# Side-chain requirements of a minibinder against a DUF6915 domain-containing protein

The largely helical site on this DUF6915 domain-containing protein posed a mixed chemical problem: a binder had to cover aromatic and aliphatic side chains while accommodating the arginines beside them.

Target sequence: MNSWNHAVSAARKWGGEPDHYIAVEEFLDSSKEIFGDVRHRSMYHHTAGVWLCQRIFGRTITVPKINGHGSVDIPVRLIAERHVIEDLGWLPSPADYIAGMPIKPWMSGSQRKELPLSHLLQGEPA

Starting 65-residue minibinder: MPDLEPFPDARDAVLGLSIAAMGAGFFARKQTKNPELRKRALAVADEATRLAREVLKRMEEKEGQ

The binder met the site with an N-terminal loop and two helices. Every structure and outcome here reflects a computational model's view of that interface, not a laboratory measurement. Each mutant was made from, and compared with, the best design so far, termed the incumbent. Residues belong to the binder unless assigned to the target.

## 1. Pro2Ser + Glu5Asp + Pro6Asp + Ile19Leu

According to the model, these substitutions likely diminished binding. In the incumbent's loop, Glu5 formed a salt bridge with target Arg77, and Pro6 lay against target Thr47, Val50 and Trp51. The mutant could not be placed reliably. A carboxylate at position 6 may have suited that largely nonpolar patch poorly, but no substitution was isolated.

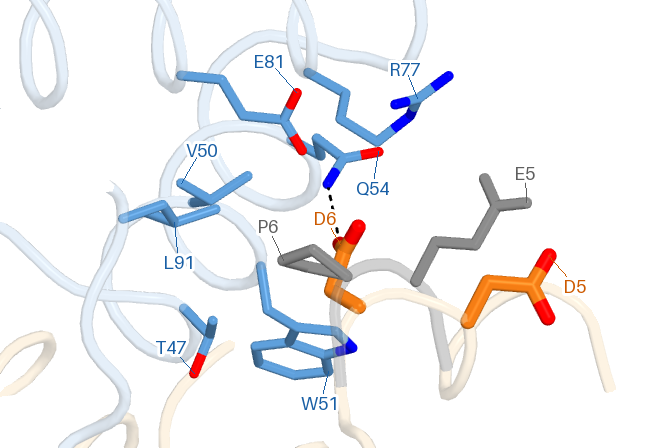
Pro6Asp and Glu5Asp near target Val50, Trp51 and Arg77, with old side chains gray, new ones orange and target residues blue. Each close-up shows one of several predicted models, with close polar atoms joined by dashes; only those that persist from model to model count as bonds in the text.

## 2. Glu47Lys

The Glu47Lys mutant was predicted to bind less avidly than the incumbent. Glu47, in helix 2, had rested on target Trp51 and paired with target Arg55. No dependable pose emerged, but charge reversal plausibly turned that attraction into repulsion.

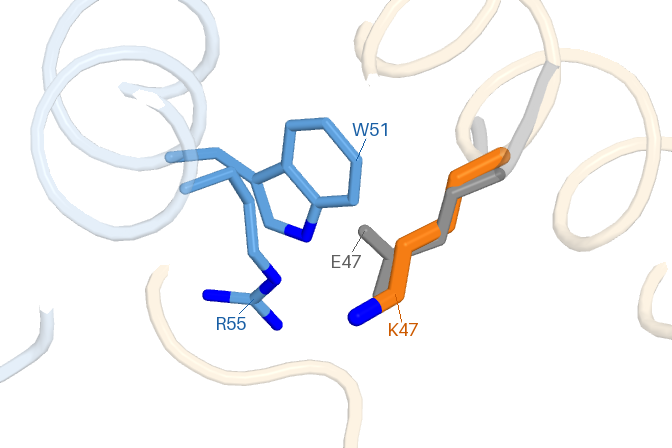
Glu47Lys beside target Trp51 and Arg55.

## 3. Arg40Met

The modelled complex bearing Arg40Met was likely looser than the incumbent's. Arg40, in helix 2, had touched target Ile56 and hydrogen-bonded to the backbone of target Arg55. The methionine side chain cannot donate that bond, a possible explanation, although the mutant's placement was uncertain.

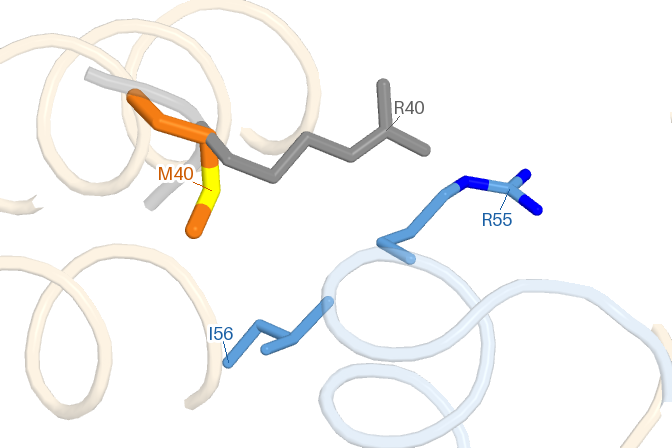
Arg40Met beside target Arg55 and Ile56.

## 4. Glu5Asp + Met22Phe + Gly23Ile + Gln31Ile

This mutant was classified by prediction as affinity-enhancing and became the incumbent. In helix 1, Ile23 kept glycine's backbone hydrogen bond to target Tyr44 and added packing against target Met43, Tyr44 and Leu52. Ile31 reached target Ser30 and Tyr44, whereas glutamine had held no steady contact. Elsewhere, Leu37 met target Phe57.

Asp5, however, gave up glutamate's salt bridge and backbone hydrogen bond, and Phe22 found no lasting partner where methionine had grazed target Met43. Asp3 and Lys30 also lost hydrogen bonds, and binder Phe27 left target Ile56. The added nonpolar burial probably outweighed these losses, though no single substitution could be credited.

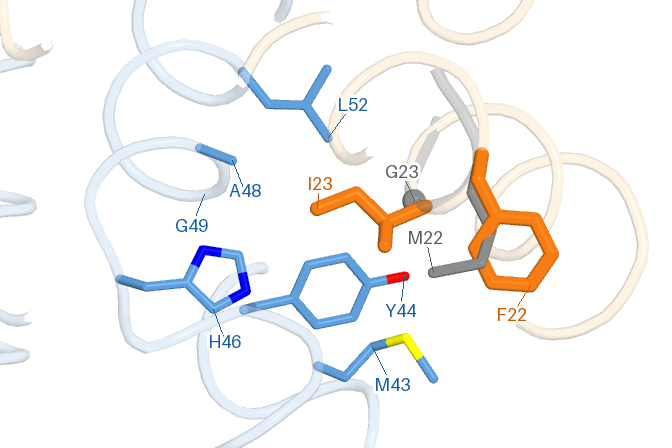
Gly23Ile and Met22Phe near target Met43, Tyr44 and Leu52.

## 5. Asp3Glu + Leu17Glu + Ile19Leu + Ala41Glu

With these substitutions, the binder was expected to hold the target far more loosely. Leu17 of helix 1 had covered target Trp51, and Ala41 of helix 2 had brushed target Ile56. Glutamates there might be costly to desolvate, but with several changes and no trustworthy pose, the cause remained open.

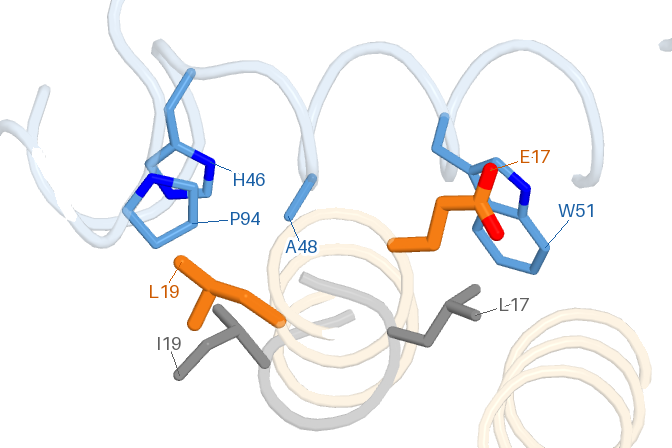
Ile19Leu and Leu17Glu, laid onto the earlier design's pose, near target Ala48, Trp51 and Pro94.

## 6. Asp5Trp + Pro6Val + Ile19Asn + Leu37Phe

Predicted affinity declined steeply from the incumbent's, and no clear binding mode emerged. Ile19 of helix 1 had sat against target Ala48 and Pro94, so polar asparagine was one suspect. The reshaped loop, or extra bulk where Leu37 had met target Phe57, could also have contributed.

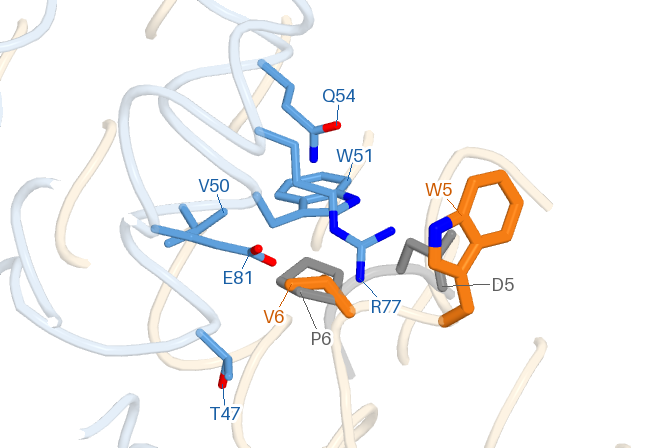
Pro6Val and Asp5Trp near target Trp51, Gln54 and Arg77.

## 7. Phe7Ser

From what the model indicated, Phe7Ser likely weakened binding. The ring had spanned target Thr47, Ala48 and Trp51, whereas serine made no persistent contact. Neighbouring Pro6 also lost its packing, suggesting that Phe7 anchored this stretch of loop.

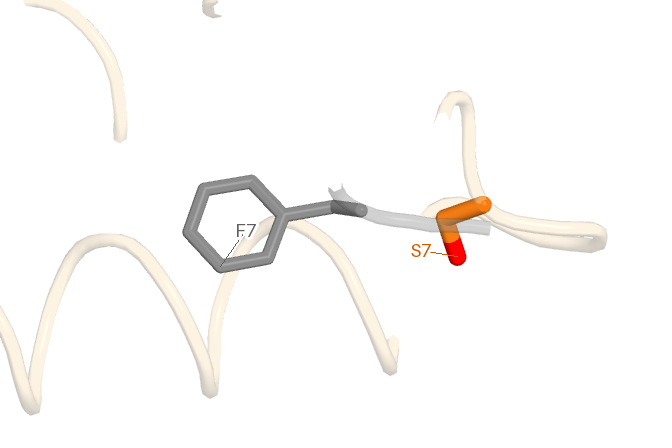
Phe7Ser, with the old binder laid onto the new pose and no target residue close enough to draw.

## 8. Gly16Ser + Ala20Trp + Ile23Val + Phe26Trp

This mutant was predicted to bind far less avidly than the incumbent, and its position was unresolved. Along helix 1, Gly16 had skimmed target Ala48 and Pro94, and Ala20 had abutted target Trp51. Larger residues may not have fitted there, although shortening Ile23 and enlarging Phe26 confounded that reading.

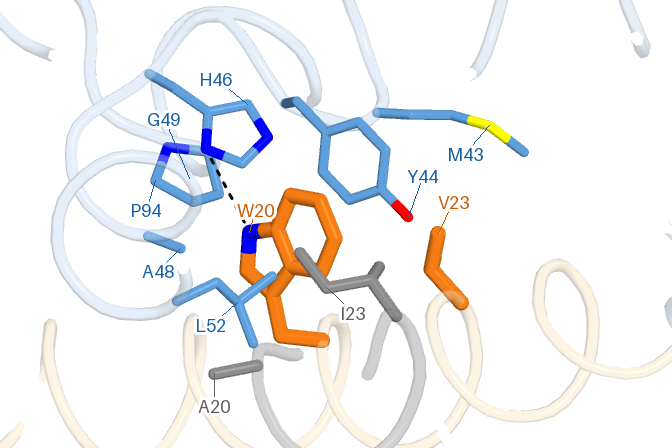
Ala20Trp and Ile23Val near target Tyr44, Ala48 and Leu52.

## 9. Ile19Glu

The computed complex with Ile19Glu was likely much looser than the incumbent's and had no reliable geometry. Target Ala48 and Pro94, isoleucine's partners, offer no compensation for a buried charge. This lone substitution thus supported a need for nonpolar character at position 19.

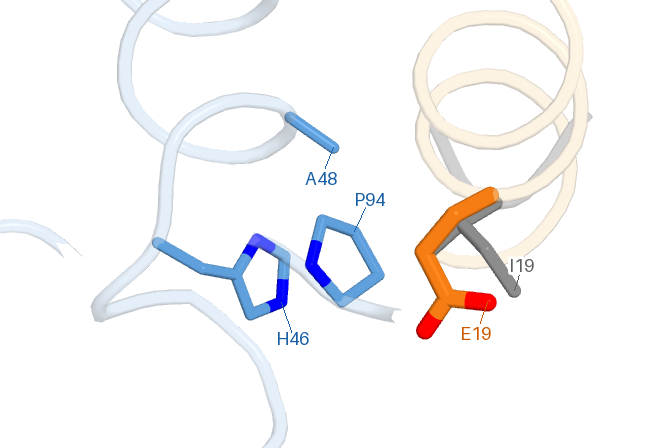
Ile19Glu near target His46, Ala48 and Pro94.

## 10. Arg40Trp

The prediction classed Arg40Trp as affinity-reducing. Tryptophan only grazed target Ile56 and lacked arginine's bond to the target Arg55 backbone. Packing of Leu37 on target Phe57 and of Glu47 on target Arg55 also disappeared. Together with Arg40Met, this suggested that hydrophobic bulk could not replace a long, flexible hydrogen-bond donor.

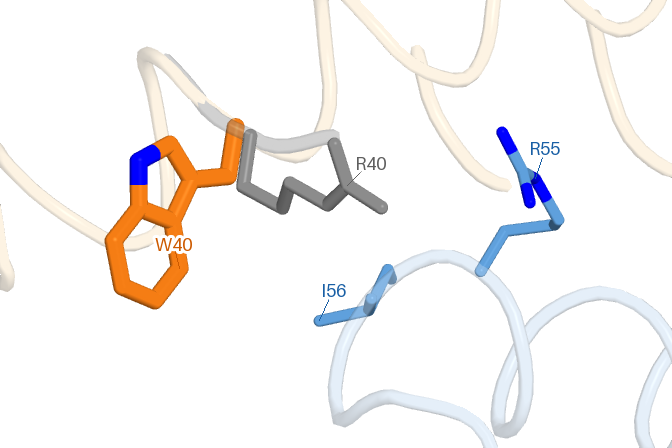
Arg40Trp beside target Arg55 and Ile56.

## 11. Leu15Ile + Phe22Met + Ile23Ala + Ala48Phe

So substituted, the binder was predicted to attach far more loosely, with no settled pose. Alanine removed most of the side chain that had reached target Met43, Tyr44 and Leu52, while phenylalanine may have crowded target Trp51, which binder Ala48 had touched from helix 2. Their effects could not be separated from the other changes.

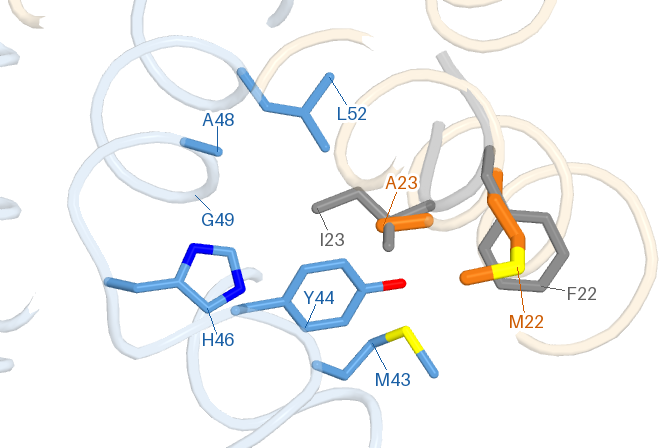
Ile23Ala and Phe22Met near target Met43, Tyr44 and Leu52.

## 12. Pro6Leu

Computed affinity improved over the incumbent's, and Pro6Leu was carried forward. Leucine retained proline's contacts with target Thr47, Val50 and Trp51 and extended to target Arg77. That longer reach apparently outweighed the lost packing of Val44 on target Trp51 and of Glu47 on target Arg55.

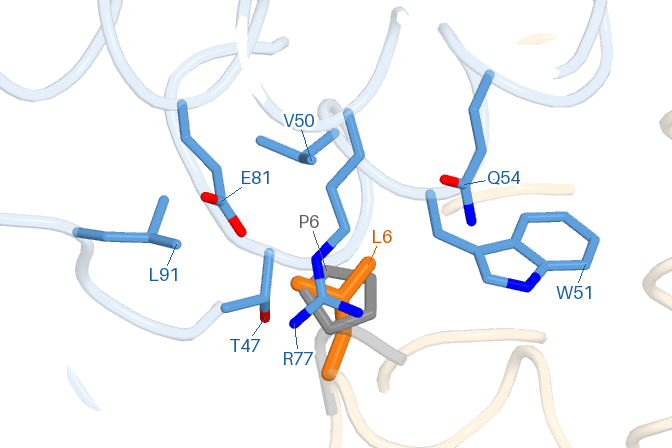
Pro6Leu near target Thr47, Val50, Trp51 and Arg77.

## 13. Leu6Phe

By the model's account, Leu6Phe likely enhanced binding, and this mutant became the incumbent. The ring kept target Val50, Trp51 and Arg77 and exchanged target Thr47 for Gln54, while Val44 regained target Trp51. A broad aromatic face may have better matched the flat tryptophan, amide and guanidinium groups around it.

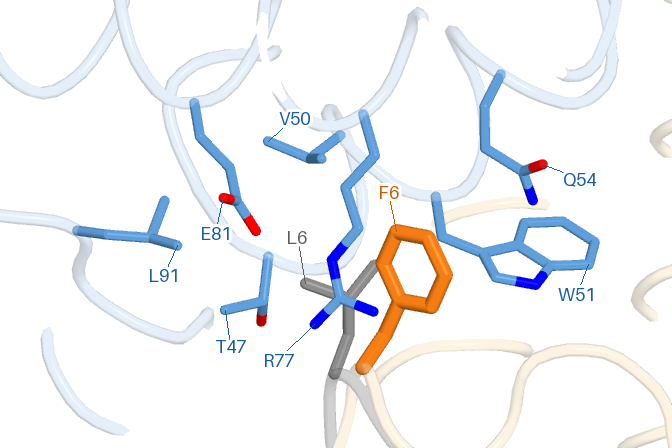
Leu6Phe near target Val50, Trp51, Gln54 and Arg77.

## 14. Leu15Met + Ala20Leu + Ile31Val + Glu47Gly

This mutant was expected to bind much less avidly than the incumbent and could not be positioned with confidence. Glycine removed the carboxylate paired with target Arg55 and may have destabilized helix 2, while leucine added bulk where Ala20 had met target Trp51. Neither was tested apart from the milder changes at positions 15 and 31.

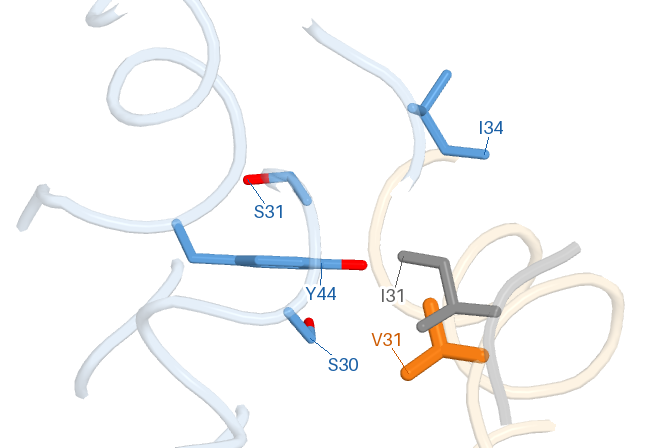
Ile31Val near target Ser30, Ile34 and Tyr44.

## 15. Phe26Asp

The modelled complex bearing Phe26Asp was likely looser than the incumbent's. In helix 1, the ring had covered target Ile34 and Met43, which aspartate scarcely reached. Ile31 gained contact with target Glu33, but Leu37 left target Phe57. Lost hydrophobic coverage was the simplest explanation.

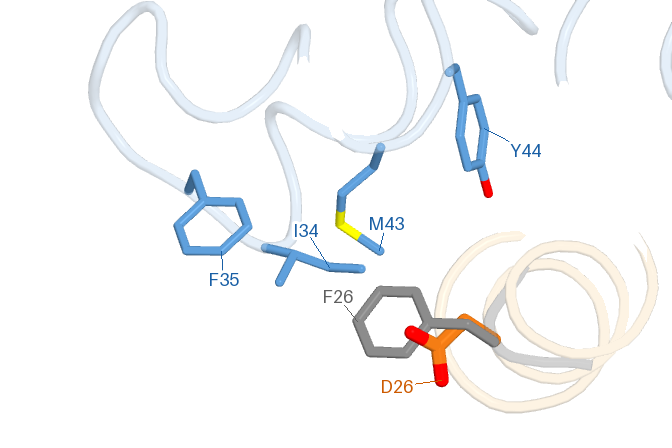
Phe26Asp near target Ile34 and Met43.

## 16. Phe27Asp

Predicted affinity fell sharply with Phe27Asp. Binder Phe27, in helix 1, had lain against the target's own Phe27 and Ser30. No credible pose remained, but replacing an aromatic contact with a short, charged group was presumably costly.

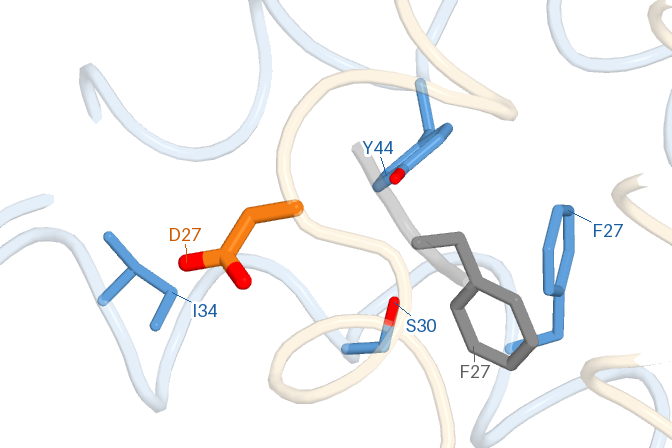
Phe27Asp, laid onto the earlier design's pose, near target Phe27 and Ser30.

## The resulting design and the site's preferences

Mutant 13 was the best overall and was predicted to bind far better than the starting design. It carried Glu5Asp + Pro6Phe + Met22Phe + Gly23Ile + Gln31Ile. In its confidently modelled interface, Asp5 formed a salt bridge with target Arg77.

Final sequence: MPDLDFFPDARDAVLGLSIAAFIAGFFARKITKNPELRKRALAVADEATRLAREVLKRMEEKEGQ

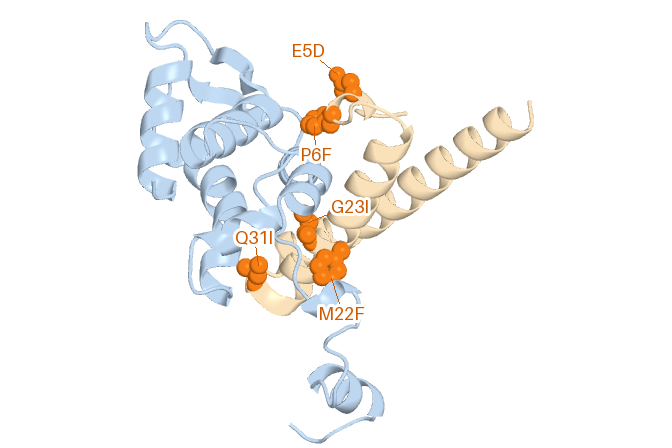
The final complex, with the target pale blue, the binder pale orange and side chains differing from the start as orange spheres.

The predictions favored a broad nonpolar face around target Trp51, supplied by aromatic loop residues at 6 and 7 together with Leu17, Ala20, Val44, Ala48 and Leu51. Helix 1 extended that face with Ile19 against target Ala48 and Pro94, and with phenylalanines at 26 and 27. Isoleucines at 23 and 31, both against target Tyr44, were favored as part of a group. The preferred polar partners were Glu47 for the side chain of target Arg55 and Arg40 for its backbone.

The predictions disfavored acids at 19, 26 and 27, serine at 7, lysine at 47 and hydrophobic replacements at 40. Enlarging binder Ala20 or Ala48, or shrinking Ile23, also appeared best avoided, although that evidence came only from combined substitutions.